# Fitting a helical minibinder to 26S proteasome non-ATPase regulatory subunit 13

This site on 26S proteasome non-ATPase regulatory subunit 13, from an osteoglossiform fish, sets a partly greasy helix beside loops with exposed backbone groups. A binder has to cover the nonpolar surface while compensating any polar group it strips of water. All structures here, and every gain, loss or tie, are computational estimates rather than measurements.

Target sequence: MLRKDAIVYLQEQQGRYDDKEREKLIKMEALYQKRLWHQLTVELLDFVQRPALASDGRILKLYENFICDFEHRMNPLSLVEMILLAAQQVRDAGNALKLLEKTREKVKGNSEAVILCLTAMSAVKLKSGDLPAGKSLLATVETMLEQLPGLRSTHSRFYCASSSYYRATGQHALYYRQALRYLGCVQIKDLSADLQQQKAVPLVLAALLGDGLYNFGHLLTHPILAALQTAETQWLVQTLYAFNRGSLKGFDALRDSWSSQTDLAANEKKLRKKLQLLCLMEMIFTRPAHCRRMTFEKIAMETELPISEVELLVMKALSCGLVKGSIDEVDGQVHMTWVQPRVMDLQQICGMKGCLETWCSGVRMTSMLVENHADEVLGYQA

Starting binder: SDLLEELLELLLKAGRNPDIPFDPQMANMLRNAIYTEGLRRGIPEERSARYAERKVEEIRREKSR

Co-folded model of the target and the binder:
């Protein structure tokens, strides 16, 4: 039944497209008649990704009326890639799952193809709100991925789907890690500006809200933050820099912005506790050489905490490995010898440069000093 | 950025100047500047942190020789 209709379908479609797509359809008809299945598969993969096929269920119709006639002769990974695009055009989640399940049975001899199907099924379950089913499928995929050596495109899709699960369940630290792994697998320039923003906004929120996330270096240096330069999103980056500096004043100055975001507004107490740890780190970083000890009173003042809570704050910073040193609880003092490094922002760089220029002008630093390039002294390899 | 490189050059000049003490504040500034530059160059966070600590100690030893 489908065999004779495949050629008729392609010939009918040639009249529905512009010259560019029509030329490809004619080429695909010729390849189909010559039974050149590999070459036909390559042309189909390129064809289904064209913008002209993104609407009206055109990929789904192409699968149902043409591709299914010879799907058993196709590379299983290529077949699954096409069917994943077709499944996105299926409006009903139940029908999309049926299509994906049938495809899984057809490709069961290829573990990478099965992984792609299961990952897509988990994404459909998560989108429809069935979180337990989505998690179960992702657990199966993770087990199968452990049997594969090295990083592959299947890992990228798994990171994307698992990050969606962690986002839906509010597991911010796990979302942060999986989303960054996903972004490490893709070229940021290949993502549209809208998609970049859709990835960047939740990533910053997860960095702020995530338990145990105190170092923002990977995110602050990540090119995805360029997507947050719009007026509607710039406050997110500003809030992240306030956290990186441990600035309670900077955070409070942005209240009108973050209080309008539901997740941040609902978690102000949690965010403030994290920020107090970061504030303590900044105090240790900026401590003058002659001030070897900090009093509990000074810490309480800067972190806006009761003195009774200062010891617990310092103990948490020590246990998390953010600082090294000792507590003198009898005298109400701390002696900190080390603080974890943090990425510098432009304001900190400018301020430090100005301070050093003042110091250098007050010392006999003259044109006799040998100038060194930072790269040469640092010894970093390209 | 060019500004970060300028800061690093000033810090290295100051660290090698025998008339300028290498106090904990200067050590912290240098550590963070080196760490930030390492991350900008795509060096992993833990490696950048360890390298920054080593360079700070090297400069301290050079200044005290």
């Amino acid at each position: 039944m489908l065999r004779k209709d495949a050629i008729v379908y392609l010939q009918e479609q040639q009249g529905r497209y512009d010259d560019k797509e029509r030329e490809k359809l004619i080429k695909m008809e010729a390849l189909y008649q010559k039974r050149l299945w590999h070459q036909l598969t390559v042309e189909l993969l390129d064809f289904v990704q064209r913008p002209a096929l993104a609407s009206d269920g055109r990929i789904l119709k192409l699968y149902e009326n043409f591709i299914c006639d010879f799907e058993h002769r196709m590379n299983p990974l290529s077949l699954v890639e096409m069917i994943l695009l077709a499944a996105q055009q299926v409006r009903d989640a139940g029908n999309a799952l049926k299509l994906l399940e049938k495809t899984r049975e057809k490709v069961k001899g290829n573990s990478e193809a099965v992984i792609l199907c299961l990952t897509a099924m988990s994404a459909v379950k998560l989108k429809s709100g069935d979180l337990p089913a989505g998690k179960s499928l992702l657990a199966t995929v993770e087990t199968m991925l452990e049997q594969l050596p090295g990083l592959r495109s299947t890992h990228s899709r798994f990171y994307c789907a698992s990050s969606s699960y962690y986002r839906a369940t509010g597991q911010h630290a796990l979302y942060y890690r999986q989303a960054l792994r996903y972004l490490g697998c893709v070229q940021i320039k290949d993502l549209s500006a809208d998609l970049q923003q859709q990835k960047a906004v939740p990533l910053v929120l997860a960095a702020l809200l995530g338990d145990g996330l105190y170092n923002f270096g990977h995110l602050l240096t990540h090119p995805i933050l360029a997507a947050l330069q719009t007026a509607e999103t710039q406050w997110l980056v500003q809030t992240l820099y306030a956290f990186n500096r441990g600035s309670l004043k900077g955070f409070d100055a942005l209240r009108d912005s973050w209080s309008s975001q539901t997740d941040l507004a609902a978690n102000e107490k949690k965010l403030r506790k994290k920020l107090q740890l970061l504030c303590l780190m900044e105090m240790i970083f900026t401590r003058p050489a002659h001030c070897r000890r900090m009093t509990f009173e000074k810490i309480a003042m800067e972190t806006e905490l009761p003195i009774s809570e200062v010891e617990l704050l310092v103990m948490k910073a020590l246990s998390c490995g953010l600082v090294k040193g000792s507590i003198d609880e009898v005298d109400g003092q701390v002696h900190m010898t080390w603080v974890q490094p943090r990425v510098m922002d432009l304001q900190q760089i400018c301020g430090m440069k100005g301070c050093l220029e003042t110091w250098c002008s007050g010392v006999r630093m003259t044109s006799m000093l040998v100038e060194n390039h930072a790269d040469e002294v640092l010894g970093y390899q390209a | 950025s060019d500004l970060l490189e300028e800061l690093l050059e000033l810090l290295l000049k100051a660290g090698r100047n025998p008339d300028i003490p290498f106090d904990p504040q200067m050590a912290n500034m240098l550590r963070n500047a080196i760490y930030t530059e390492g991350l900008r160059r795509g060096i992993p966070e833990e490696r950048s942190a360890r390298y920054a600590e080593r360079k700070v100690e090297e400069i301290r030893r050079e200044k005290s020789r």

The three-helix binder has 65 residues, so every residue numbered above 200 belongs to the target.

## Asn32→Ser

Binder Asn32, in helix 2, sits against target Phe285, Pro341 and Met344. The serine variant's predicted affinity is higher than that of the starting design, and it is carried forward.

Ser32 keeps Phe285 and Met344 and hydrogen-bonds to the Arg342 backbone, while binder Asn28 and Thr36 gain bonds to the backbone of Val339 and Arg342, respectively. A shorter side chain may let the helix settle against this loop.

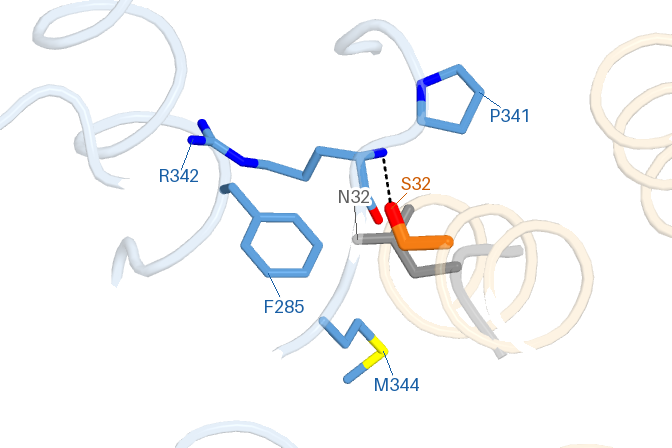
Asn32→Ser, with the old side chain gray, the new one orange, and target Phe285, Pro341, Arg342 and Met344 blue. Here and below, any dashes link polar atoms that lie close in one sampled model; the description keeps to bonds found in a majority of the models.

## Thr36→Gln + Ala49→Met

Thr36 bonds to the backbone of Arg342 and Met344, while Ala49, in helix 3, only grazes Pro341. With these replacements, modelled binding improves greatly, and both are kept.

Gln36 retains the Met344 bond and lies against Val343 and Met344, and Met49 reaches Asn215 and Gln340. The longer side chains plausibly fill unused space, though neither can be credited separately.

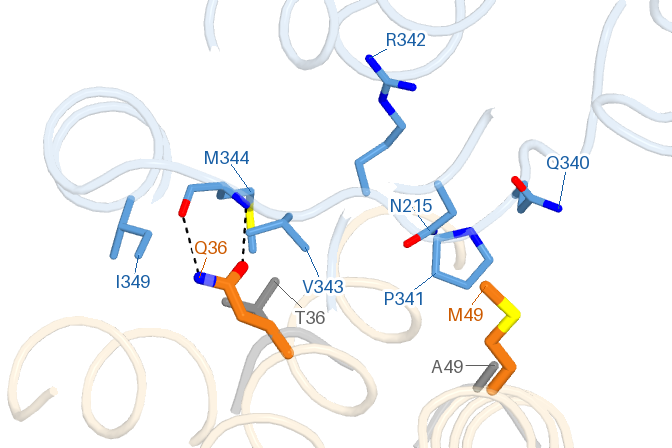
Thr36→Gln + Ala49→Met beside target Asn215, Gln340, Val343 and Met344.

## Gln25→His + Tyr51→Ala

Gln25 hydrogen-bonds to the backbone of Phe285 and Arg287. Tyr51 bonds to the Leu378 backbone and touches Leu378 and Tyr380. The pair makes for an essentially unchanged binder in the prediction and is not kept.

His25 preserves the backbone bonds and adds contact with Thr286, Arg287 and Pro288. Ala51 has no steady partner, so either the tyrosine contributes little or histidine offsets its loss.

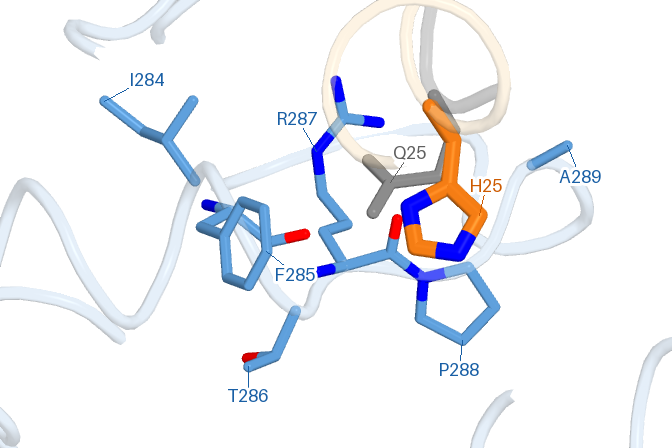
Gln25→His beside target Phe285, Thr286, Arg287 and Pro288.

## Leu4→Ile + Arg31→Leu + Arg41→Tyr

Leu4 touches Ile349, Arg31 lies against Trp338 and Pro341, and Arg41 contacts Tyr380 and forms a salt bridge with Asp375. Predicted binding is sharply down against the best design so far, which stays in place.

Ile4 and Leu31 keep their partners, but Tyr41 makes no lasting contact, and binder Glu53 loses its hydrogen bond to Trp338. The lost polar interactions may be responsible, although no replacement is isolated.

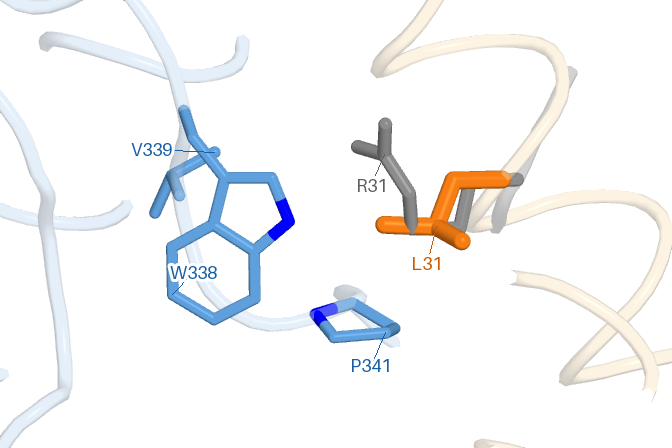
Arg31→Leu beside target Trp338, Val339 and Pro341.

## Gln25→His

Gln25, bonded to the Phe285 and Arg287 backbone, now changes alone. The expected consequence for complex formation is no real difference, so glutamine stays.

Histidine again keeps those bonds and touches Thr286 through Pro288, apparently without benefit. This suggests that the earlier removal of Tyr51 is also roughly neutral.

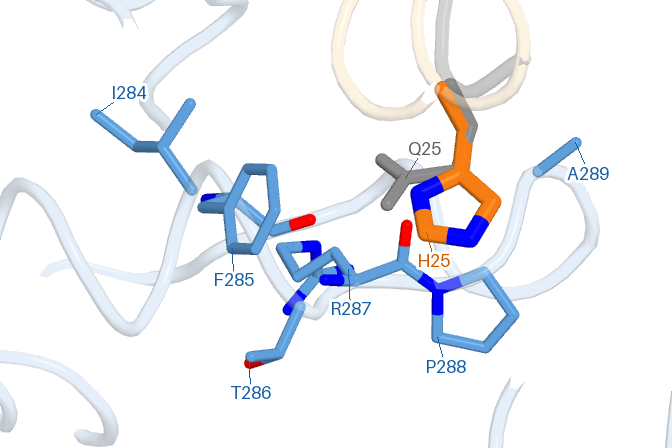
Gln25→His along the target stretch from Ile284 to Ala289.

## Glu9→Tyr + Met26→Phe + Ser32→Leu

Glu9 skims Asn372 through Ala374, Met26 rests on Trp359, and Ser32 touches Phe285 and bonds to the Arg342 backbone. Computed against the best design so far, the outcome is negative for binding, and the set is dropped.

Tyr9 finds no steady partner, and Phe26 only brushes Trp359. Leu32 touches Phe285 and Met344 but loses the backbone bond. Crowding at 32 and poorer contact at 26 are both plausible causes.

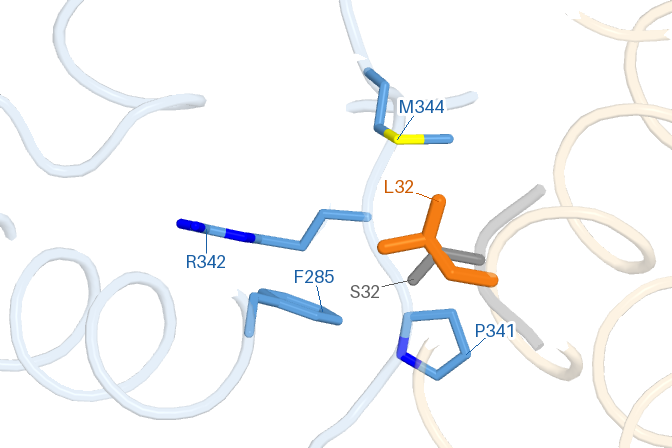
Ser32→Leu among target Phe285, Pro341, Arg342 and Met344.

## Asp19→Glu + Pro24→Asp + Ser32→Ala

Asp19, in a binder loop, hardly reaches Val363. Pro24 touches Thr337, and Ser32 meets Phe285 and Arg342. This variant's predicted affinity is higher, and all three replacements are carried forward.

Glu19 hydrogen-bonds to Ser367, Asp24 stays on Thr337, and Ala32 fits against Phe285 and Met344. Serine's backbone bond seems dispensable here, so small size may matter more at 32. The gain could equally come from the other replacements.

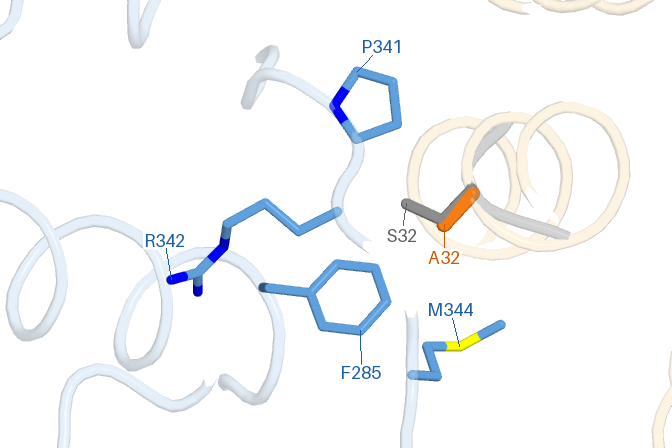
Ser32→Ala among target Phe285, Pro341, Arg342 and Met344.

## Asn17→Phe + Asn28→Asp + Ala33→Leu

Asn17 touches Ser367, Asn28 bonds to the Val339 backbone, and Ala33 lightly meets Met344. With these replacements, modelled binding weakens, and none is kept.

The binder shifts position. Phe17 has no steady contact, Leu33 reaches Met344 and Met352, and Asp28 trades the backbone bond for a salt bridge with Arg292. Binder Glu6 and Leu10 lose packing against Lys353. Aspartate's lack of a side-chain hydrogen-bond donor, or the added bulk at 33, may unsettle the fit.

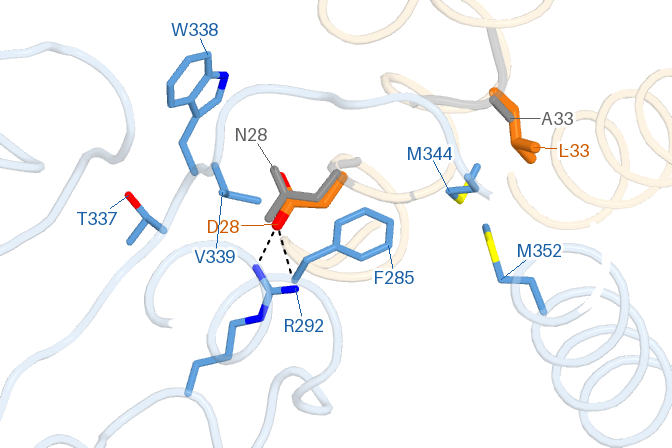
Asn28→Asp + Ala33→Leu near target Arg292, Val339, Met344 and Met352.

## Leu3→Pro + Gln25→His

Leu3, near the start of helix 1, touches Lys353, while Gln25 holds the Phe285 and Arg287 backbone. The pair is predicted to make an equivalent binder and is set aside.

Pro3 meets Leu346 instead. His25 loses the Phe285 bond but touches Pro288 and Ala289. Proline is probably tolerated because the first turn of a helix does not need its backbone NH.

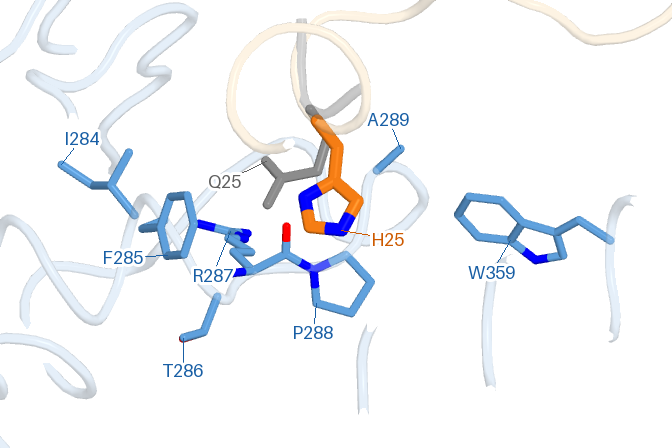
Gln25→His near target Phe285, Arg287, Pro288 and Ala289.

## Gln25→His + Glu37→Val

Gln25 has the same backbone partners, and Glu37 has no stable contact with the target. Computed binding is flat, so the best design so far stands.

His25 bonds to the Arg287 backbone and touches Thr286 and Ala289. Val37 also stays clear of the target, which likely explains its lack of effect.

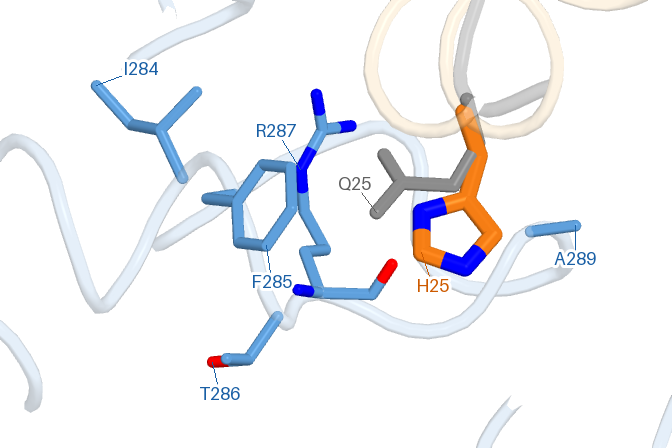
Gln25→His near target Thr286, Arg287 and Ala289.

## Gln25→His + Glu45→Asn + Glu46→Asp

Alongside backbone-bonded Gln25, this design changes Glu45, which touches His218, and Glu46, which has no steady partner. The modelled effect on complex formation is negligible, and nothing is kept.

His25 holds the Arg287 backbone, Asn45 only skims Asn215, Gly217 and His218, and Asp46 remains unengaged. Close contact with His218 appears to be worth little.

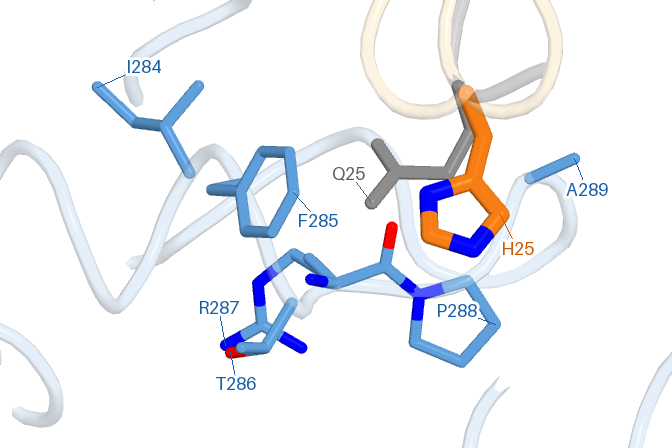
Gln25→His near target Thr286, Arg287 and Pro288.

## Leu3→Pro + Gln25→His + Glu45→Asn

Leu3 contacts Lys353, Gln25 contacts Phe285 and Arg287, and Glu45 contacts His218. Computed against the best design so far, the outcome is level, and the set is not adopted.

Pro3 touches Leu346 and Cys350, His25 keeps the backbone bonds, and Asn45 stays on His218. These look like exchanges of comparable contacts.

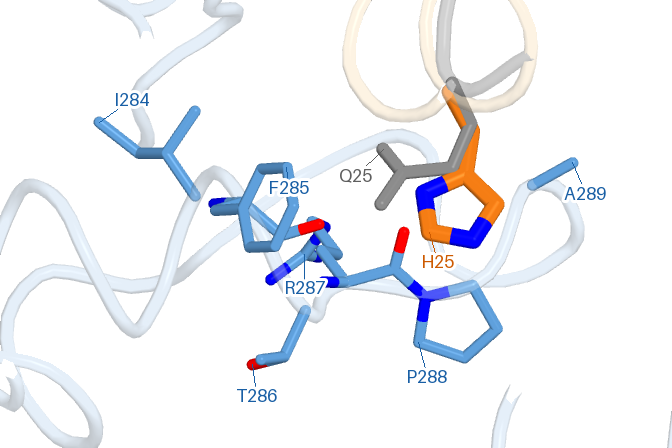
Gln25→His near target Phe285, Thr286 and Arg287.

## Leu11→Thr + Ala32→Glu

Leu11 lies against Leu356, and Ala32 against Phe285 and Met344. The variant's predicted affinity is far lower, and it is discarded.

The binder cannot be placed reliably, so no contacts explain the result. Forcing a charge into a snug nonpolar spot and making a hydrophobic contact more polar could each be costly.

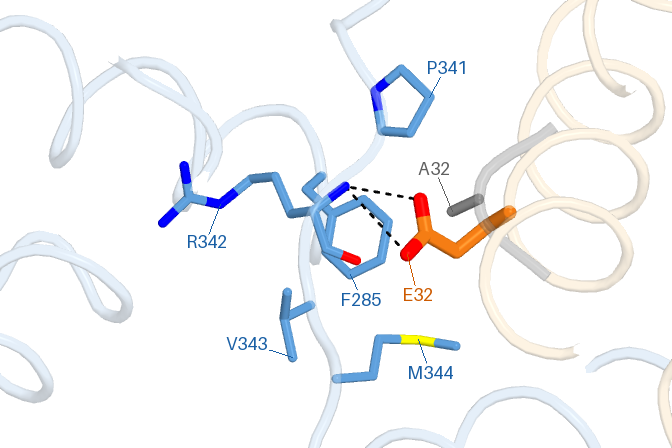
Ala32→Glu with target Phe285, Pro341, Arg342 and Met344.

## Leu12→Gly

Leu12, in helix 1, has no steady target contact in the best design so far. With glycine, predicted binding weakens, so leucine stays.

Gly12 merely grazes Val377, which does not account for the loss. Glycine may destabilize the helix or remove packing within the binder.

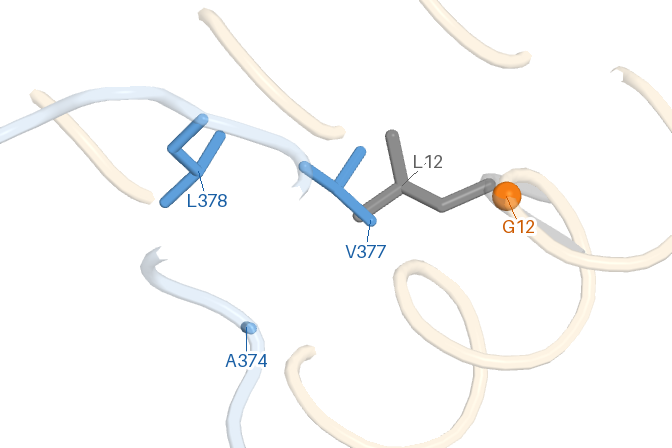
Leu12→Gly with target Ala374, Val377 and Leu378.

## Gln25→His + Arg40→Glu

Gln25 bonds to the Phe285 and Arg287 backbone, while Arg40 has no lasting target partner. The pair makes for about the same predicted binding and is not kept.

His25 retains the Arg287 bond and touches Ala289, and binder Met49 loses contact with Gln340. Glu40 remains unengaged, presumably why the charge reversal is tolerated.

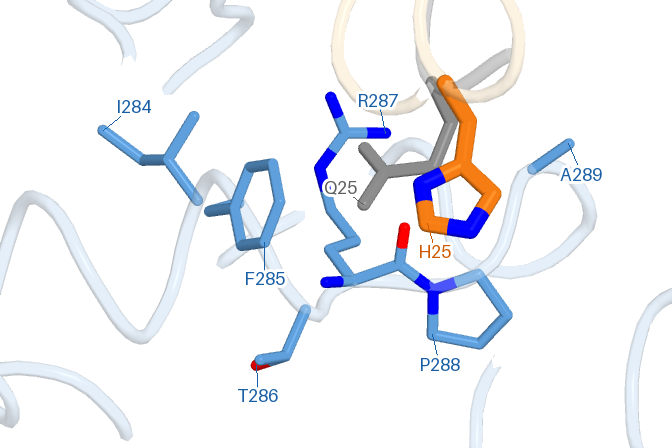
Gln25→His near target Phe285, Arg287 and Ala289.

## What the predictions favor

The best design overall carries Asp19→Glu + Pro24→Asp + Asn32→Ala + Thr36→Gln + Ala49→Met. It is predicted to bind far better than the start, with a confidently modelled interface.

Final binder: SDLLEELLELLLKAGRNPEIPFDDQMANMLRAAIYQEGLRRGIPEERSMRYAERKVEEIRREKSR

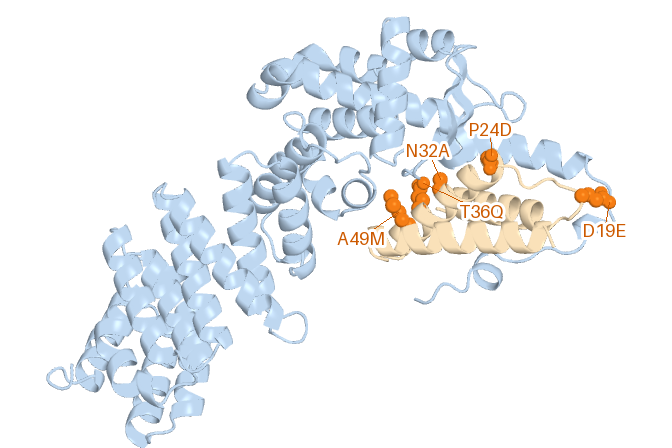
The final complex, with the target pale blue, the binder pale orange, and side chains that differ from the start as orange spheres.

The modelled interface rests on binder Leu4, Leu7, Leu10, Leu11, Met26 and Met29 covering target Ile349, Met352 and Leu356, with Glu6 pairing with Lys353. Along the target loops, the predictions favor hydrogen-bonding side chains: glutamine or histidine at 25, asparagine at 28 and glutamine at 36, the last paired with methionine at 49. Tyr35 and Glu53 add bonds to Asn215 and Trp338, and Glu19 reaches Ser367. Position 32, facing Phe285 and Met344, does best with a small residue such as alanine or serine.

The predictions disfavor glycine at 12. Bulk or charge at 32, threonine at 11, aspartate at 28 with leucine at 33, and joint loss of Arg31 and Arg41 also look risky, though each comes with other replacements. Positions 3, 37, 40, 45, 46 and 51 tolerate the replacements tried, with no predicted gain.